# Nanobody substitutions against a Chitiniphilus nucleotidyltransferase domain-containing protein

Target sequence: MSMEISNTWRRNELKVKLESLSDRGYQERVWVEGIMPHGVVHDDFDLAVHFIFDDTDLADDIQSCIGEFLFNQYEVDCVALVVKSIDVVFDRYGINRSDGFYIKTPEWDDVVFYAGKALSKLNELDEK

Starting nanobody, numbered sequentially along the chain: EVQLVESGGGLVQAGGSLRLSCVASGIIVSKVGLAWYRQPPGNERDWVATIIGSKITYADSVKGRFTVSRDNAKNTLYLQMNSLEPEDTATYYCWDITNDIWGQGTLVTVSS

Here is the predicted structure of the unmutated complex.
């Protein structure tokens, strides 16, 4: 049962974004306090937003990502929940808040949870 | 504990209709992502439809023939299947994407 994708670099970038979205300690240390990991010049929530909403079709046409950097519909369904959870936060609070503001909202719990589940699914399918 | 129970499967003639039900407990169907998948005999599970919030998406093979809906009072997800074809023969599953829980499935057999 061999799965093929054409853009392994973009898949790895997605996994990095999902990891940061699922890790509250990372968000506090890196996004809020500005303490970057070794070898990282800058990271924040805005980079994940641009990746999801601007740089890829994840927000506009997630089905089209199958074969490019998602393997199948299972991954699409998991990532779609991440996108929806971010949309819920933006719909309620607007798009012009600090990272520290967003991560303290009650709705942010869903972002963290769905990002972790999506990352687990991608890792599971990478190991098959 | 999250539990999903599918029902409504059976034997139907080509061109016929069936409505499948997925009764949920331990979750609220309007607050989670849900999907219908199907597994034809001897094949892998195929995606049928997904509902997240108010957005419903369908596989091309079923679009226009199948309709997903929810009944929040009964905490139930439905799949209305019209114009059934022998190729629709499969075990149909509902999937709680949020909690990664599957139902046990209901068999649909479409005869020529």
């Amino acid at each position: 049962m061999s799965m093929e994708i054409s853009n392994t670099w973009r898949r790895n970038e997605l996994k990095v974004k999902l990891e940061s979205l699922s890790d509250r300690g990372y968000q506090e240390r890196v996004w809020v306090e500005g303490i970057m990991p070794h070898g990282v010049v800058h990271d924040d929530f805005d980079l994940a937003v641009h990746f999801i909403f601007d740089d890829t079709d994840l927000a506009d046409d997630i089905q089209s990502c199958i074969g490019e950097f998602l393997f199948n519909q299972y991954e699409v369904d998991c990532v779609a929940l991440v996108v929806k959870s971010i949309d819920v936060v933006f719909d309620r609070y607007g798009i012009n808040r600090s990272d520290g503001f967003y991560i303290k909202t009650p709705e942010w719990d869903d972002v963290v949870f769905y990002a972790g589940k999506a990352l687990s699914k991608l890792n599971e399918l990478d190991e098959k | 504990e999250v539990q999903l129970v599918e029902s409504g499967g059976g034997l139907v003639q080509a061109g016929g209709s069936l409505r499948l039900s997925c009764v949920a407990s331990g979750i609220i169907v309007s607050k989670v992502g849900l999907a219908w998948y199907r597994q034809p005999p001897g094949n892998e599970r195929d995606w049928v439809a997904t509902i997240i919030g108010s957005k419903i998406t369908y596989a091309d093979s079923v679009k226009g023939r199948f309709t997903v809906s929810r009944d929040n009072a009964k905490n139930t997800l439905y799949l209305q299947m019209n114009s059934l074809e022998p190729e629709d023969t499969a075990t149909y599953y509902c999937w709680d994407i949020t909690n990664d829980i599957w139902g046990q499935g209901t068999l649909v057999t479409v005869s020529s």

All structures and outcomes here come from computational prediction, and none has been measured in an assay.

## T98I

Against the target, T98I makes for a better predicted binder. In the nanobody's CDR3, T98 rests on the target's helical residues F113 and Y114 and hydrogen-bonds to Y114. Isoleucine gives up that bond but keeps both aromatic neighbours and also reaches target L81 and K117. This largely nonpolar patch probably values hydrocarbon surface more than a hydroxyl. The variant becomes the running best.

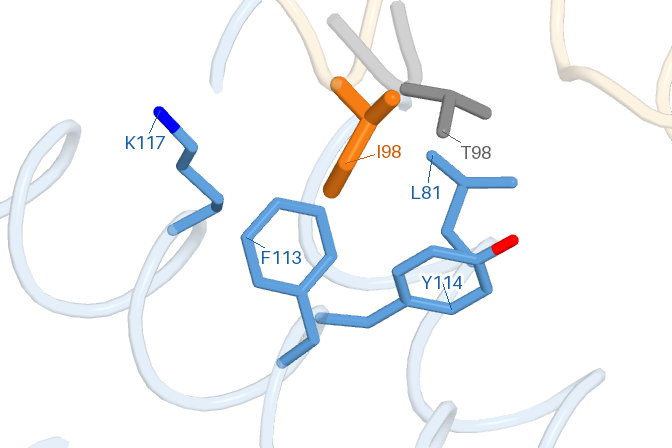
T98I beside target L81, F113, Y114 and K117, with the old side chain gray, the new one orange and target residues blue. Here and below, any dashes link polar atoms that lie close in one sampled model; the text counts only contacts that most of the models share.

## A35S+T50N

With A35S+T50N, predicted binding is weakened relative to the running best. In CDR1, A35 only grazes target D77, whereas serine hydrogen-bonds to it. In CDR2, N50 keeps the hydrogen bond that threonine makes to D77 but loses the accompanying packing. The lost fit may outweigh the extra polar contact, though the two effects can't be separated. Both substitutions are dropped.

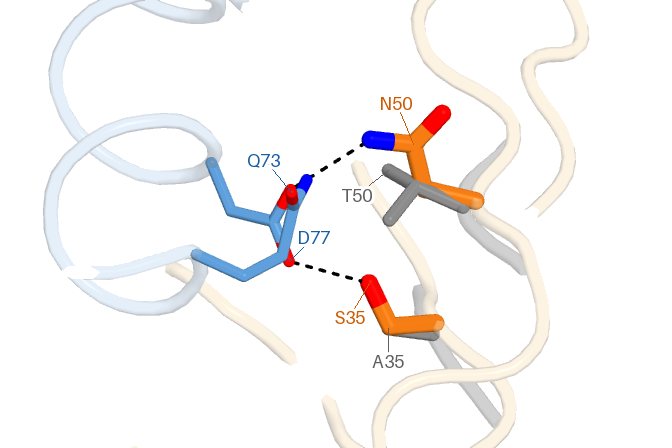
T50N and A35S with target Q73 and D77.

## I56V+D100Y

I56V+D100Y is predicted to improve binding to the target. CDR2 position 56 has no lasting target contact with either side chain. In CDR3, D100 only brushes target K121, while tyrosine lies against it, and an aromatic ring is a good partner for lysine's long hydrocarbon stem. That makes D100Y the likelier contributor, although it isn't tested alone. Binder W95 loses its packing against target D77, but the pair still joins T98I in the running best.

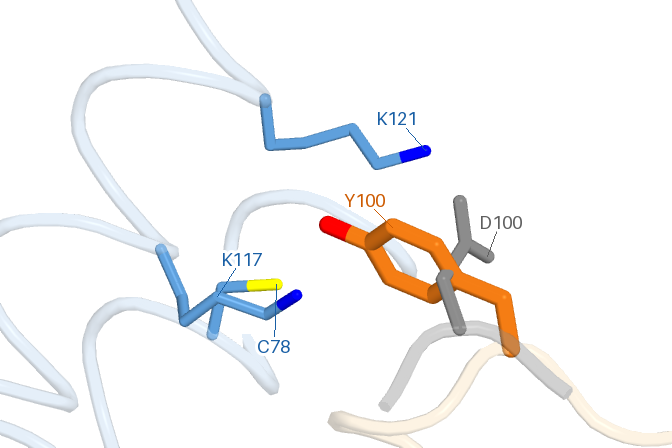
D100Y with target C78, K117 and K121.

## T57I+I97R

For variant T57I+I97R, predicted affinity falls far below the running best. The complex can't be modelled reliably, so there are no new contacts to read. Beforehand, T57 in CDR2 makes no consistent contact, while I97 in CDR3 nestles against target D77, C78 and L81. Arginine might seem a natural partner for D77, but it brings a long, charged side chain into a snug, partly nonpolar site. I97R is the more plausible culprit, and neither substitution is kept.

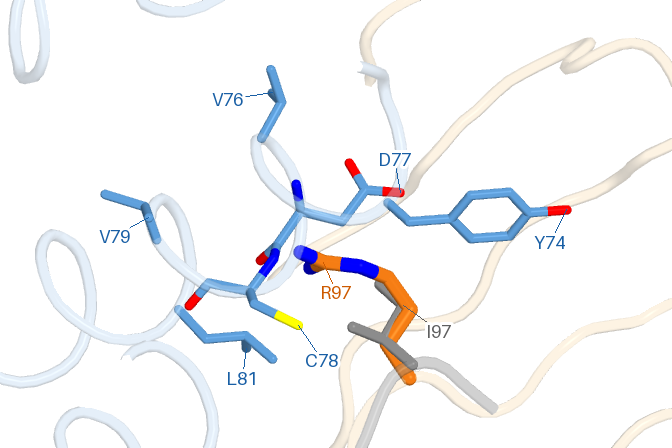
I97R laid onto the earlier design's pose, with target Y74, V76, D77, C78, V79 and L81.

## G53L+I97V

Predicted binding to the target after G53L+I97V is reduced. Leucine turns a glancing contact between CDR2 position 53 and target K84 into proper packing. Valine, one carbon shorter than isoleucine, keeps target D77 and L81 but no longer reaches C78. Binder Y100 picks up C78 and a hydrogen bond to the target backbone at K117, yet the design still loses ground. Underfilling the site at 97 could be responsible, as could losing glycine's flexibility at 53. The running best stands.

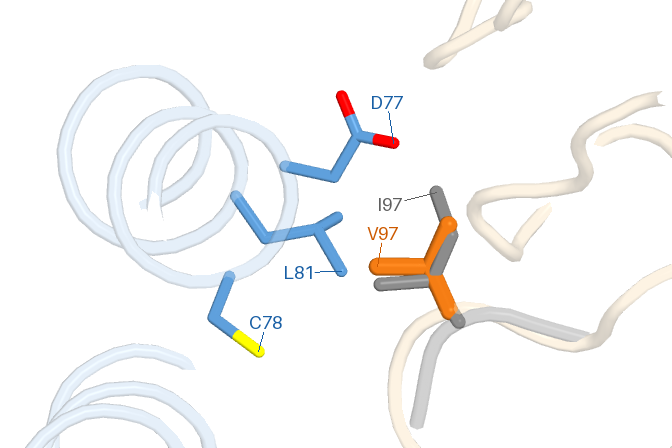
I97V with target D77, C78 and L81.

## I98W

The I98W variant is expected to leave this binder far less able to bind the target. Isoleucine fits among target L81, F113, Y114 and K117, but with tryptophan no dependable binding arrangement emerges. The large, rigid indole probably needs more room than this patch offers, however well its hydrophobicity might suit. I98 stays.

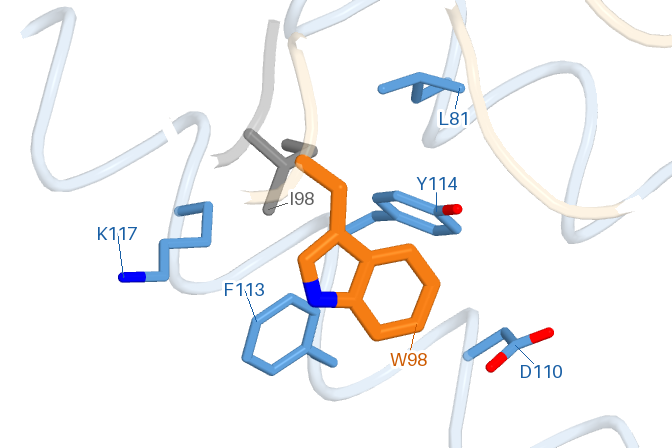
I98W with target L81, D110, F113, Y114 and K117.

## G33F+Y100M

G33F+Y100M makes for a much worse predicted binder, and the model can't place it on the target with confidence. G33 in CDR1 sits just within reach of target L81, so a phenyl ring there may collide with the helix. Methionine also replaces the ring that lies against target K121 with a flexible chain. Either could contribute, and both are discarded.

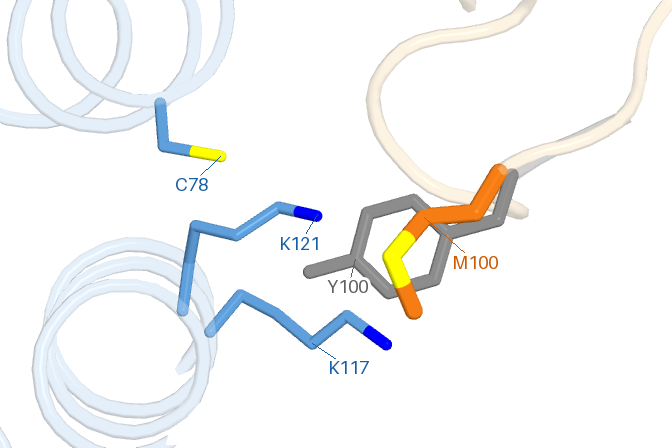
Y100M with target C78, K117 and K121.

## G33R

With G33R alone, predicted binding is greatly weakened relative to the running best. Again the position of the nanobody is uncertain. Where glycine only skims target L81, arginine adds both bulk and charge beside a hydrophobic residue. Changing 33 is enough to do serious harm here, which supports the idea that it has little space. Glycine stays.

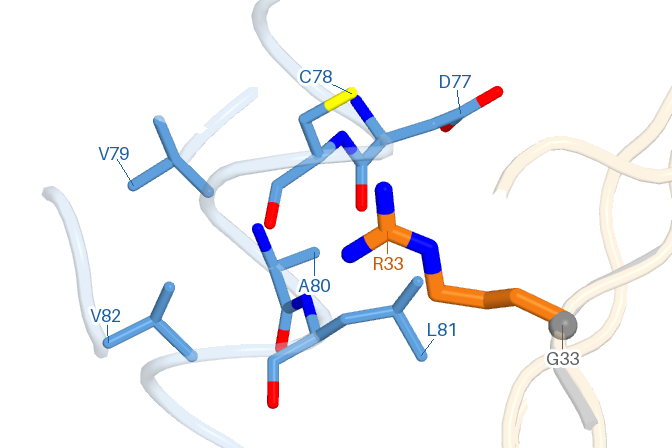
G33R laid onto the earlier design's pose, with target D77, C78, V79, A80, L81 and V82.

## T50I

T50I is predicted to impair binding severely. Threonine both packs against target D77 and hydrogen-bonds to it, while the isoleucine variant yields no trustworthy complex. Isoleucine keeps the branched shape but is larger and has no hydroxyl, so it may crowd the carboxylate while depriving it of a partner. The swap that helps at 98 is rejected at 50, where the neighbour is an acid.

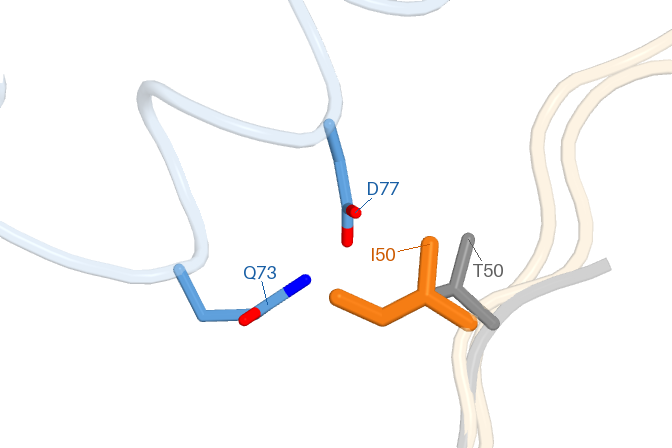
T50I laid onto the earlier design's pose, with target Q73 and D77.

## T50V+Y100L

For variant T50V+Y100L, computed affinity drops far below the running best, with no reliable model of the interface. Valine is nearly the same size as threonine but can't hydrogen-bond to target D77, which points to the hydroxyl as the important feature. That remains an inference, because leucine simultaneously replaces the tyrosine against target K121. Neither is carried forward.

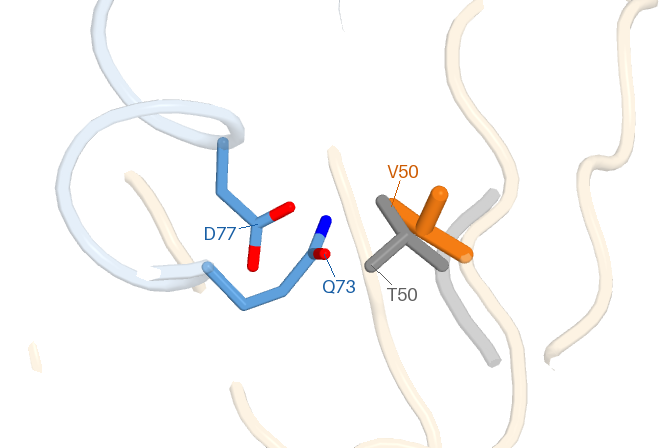
T50V with target Q73 and D77.

## I98T

Modelled binding after I98T, which restores the starting residue, is reduced. Threonine still touches target F113 and Y114 but loses L81 and K117, and this time it makes no hydrogen bond to Y114. A new contact between binder Y100 and target C78 doesn't make up the difference. The preference for isoleucine over threonine thus holds in a second background, and I98 remains.

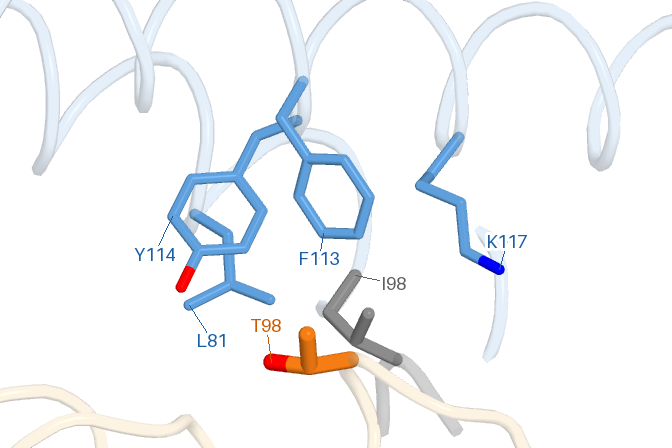
I98T with target L81, F113, Y114 and K117.

## G33P

The G33P variant is expected to leave the nanobody less able to bind. Proline does make fuller contact with target L81 than glycine does. However, binder I52 loses target A80, and binder I97 loses both C78 and L81. The rigid ring seems to gain its own contact by displacing more useful ones, so G33 is retained.

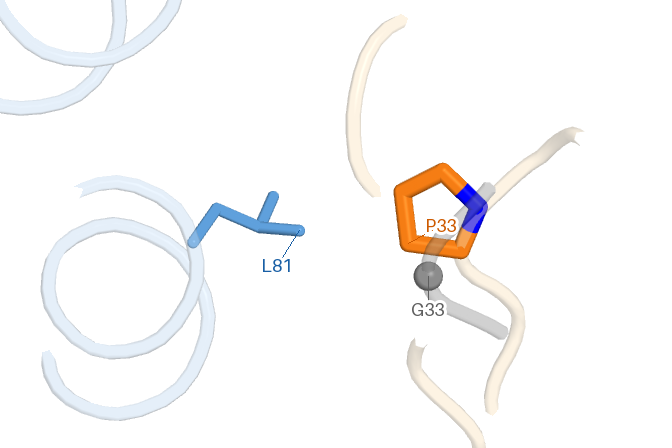
G33P with target L81.

## I98L

Against the target, I98L makes for a worse predicted binder. Leucine keeps target F113, Y114 and K117 but loses L81. Since the two side chains are isomers, shape is the likely issue: isoleucine branches at the beta carbon, next to the backbone, and leucine branches one carbon farther out. The running best is unchanged.

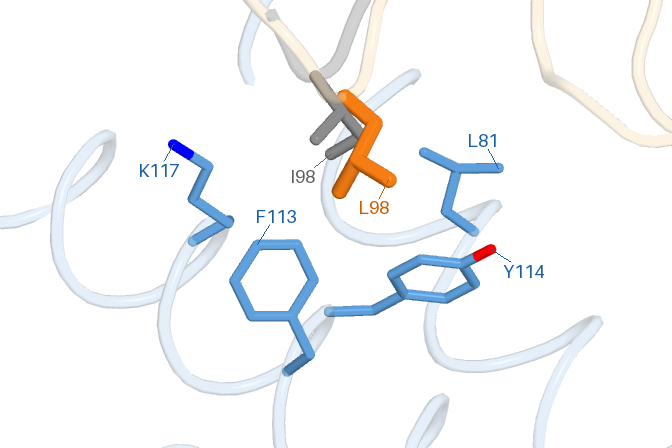
I98L with target L81, F113, Y114 and K117.

## I98V+Y100Q

With I98V+Y100Q, predicted binding is improved relative to the running best. Valine holds on to target F113, Y114 and K117 and loses L81, just as leucine does, so that contact isn't indispensable. Unlike leucine, it preserves the beta branch. At 100, glutamine trades tyrosine's packing against target K121 for a hydrogen bond, its amide being a suitable acceptor for lysine's amino group. The gain belongs to the pair, as neither substitution is tested alone, and both enter the running best.

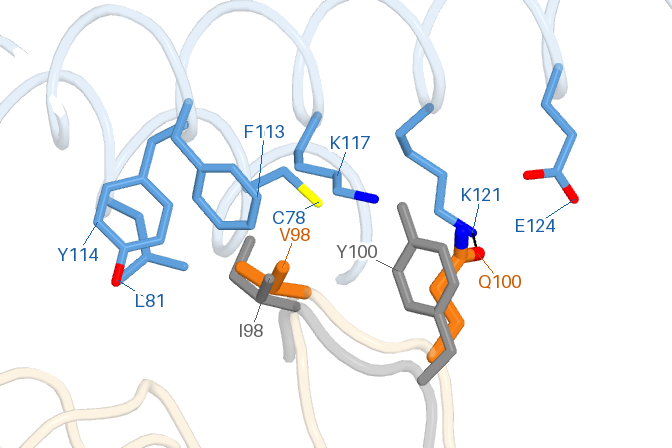
I98V and Y100Q with target C78, L81, F113, Y114, K117, K121 and E124.

## T50M+Q100G

T50M+Q100G is predicted to impair binding heavily. Methionine lies against target D77 and reaches A80, but the hydrogen bond from position 50 is gone. Glycine loses the bond to target K121 and makes no stable contact in its place. Binder Y37 gains a hydrogen bond to D77, which evidently isn't enough. Removing polar partners from both charged target residues plausibly explains the drop, and the variant is set aside.

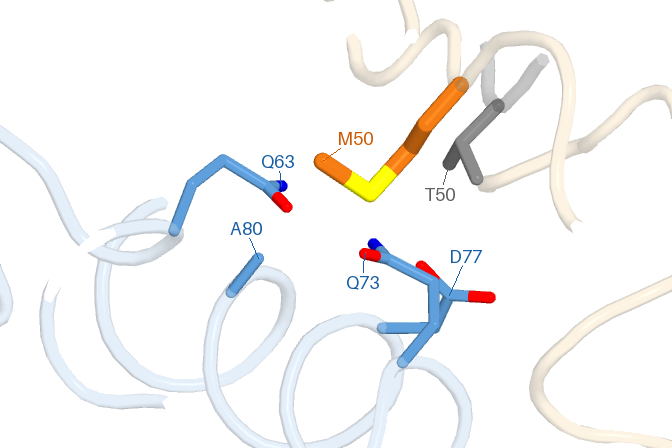
T50M with target Q63, Q73, D77 and A80.

## I52F

For variant I52F, predicted affinity is far lower than that of the running best. In CDR2, I52 sits against target A80, L81 and K84. Phenylalanine keeps L81 and K84 and extends to Y114, but gives up A80. Binder T50 also loses its packing against target D77, while binder Y37 gains a hydrogen bond to that residue. The larger ring may shift how the nanobody sits on the helix, though these contact changes don't fully explain so large a loss. I52 stays.

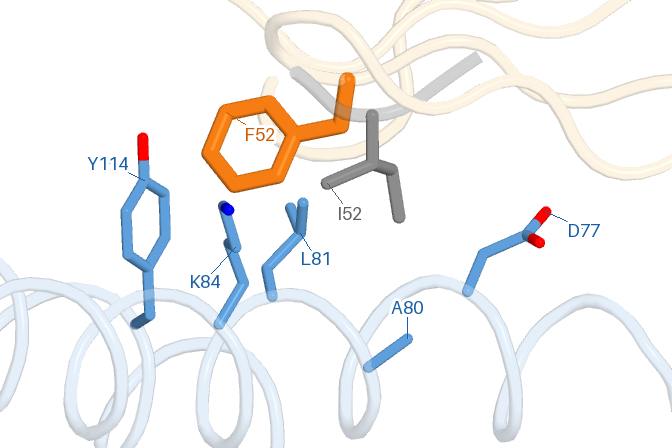
I52F with target D77, A80, L81, K84 and Y114.

## The resulting design

The overall best carries I56V+T98V+D100Q relative to the start. It is predicted to bind far better than the starting nanobody, and its interface is modelled with confidence.

Final sequence: EVQLVESGGGLVQAGGSLRLSCVASGIIVSKVGLAWYRQPPGNERDWVATIIGSKVTYADSVKGRFTVSRDNAKNTLYLQMNSLEPEDTATYYCWDIVNQIWGQGTLVTVSS

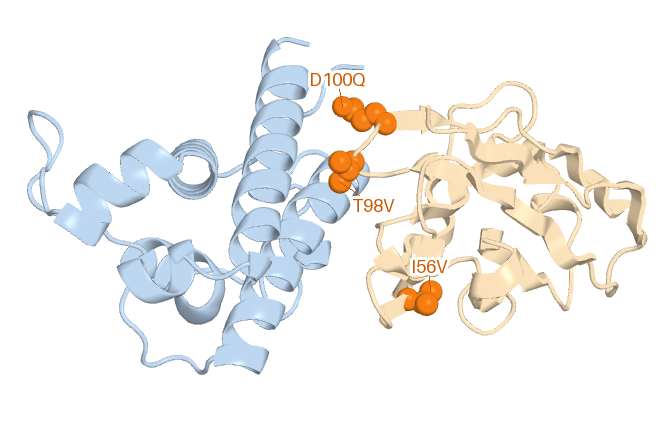
The whole final complex, with the target pale blue, the binder pale orange and side chains that differ from the start as orange spheres.

## What this target wants from a binder

The predictions favor a close fit along the target's helical stretch from Q73 to K84. Binder framework residues Y37, W47 and W102, together with W95 in CDR3, supply aromatic packing against target Q73 and Y74, although none is varied here. Binder I52 covers target A80, L81 and K84, and binder I97 covers D77, C78 and L81. Isoleucine is the best-supported choice at both, with the caveat that 97 only changes alongside other substitutions.

At binder position 50, the models favor threonine, which offers target D77 both a hydrogen bond and compact packing. Every variant with a nonpolar replacement does far worse. Binder position 33 is best left as glycine beside target L81.

Against target F113, Y114 and K117, binder position 98 appears to want a nonpolar, beta-branched residue, either isoleucine or valine. Position 100 does best with a side chain that engages target K121, and glutamine, paired with V98, gives the strongest predicted binding.

The predictions argue against bulky residues at 33, 52 and 98, against losing the hydroxyl at 50, and probably against arginine at 97. They also caution against judging a substitution by its new contacts alone, since P33 and F52 each gain one while disturbing their neighbours.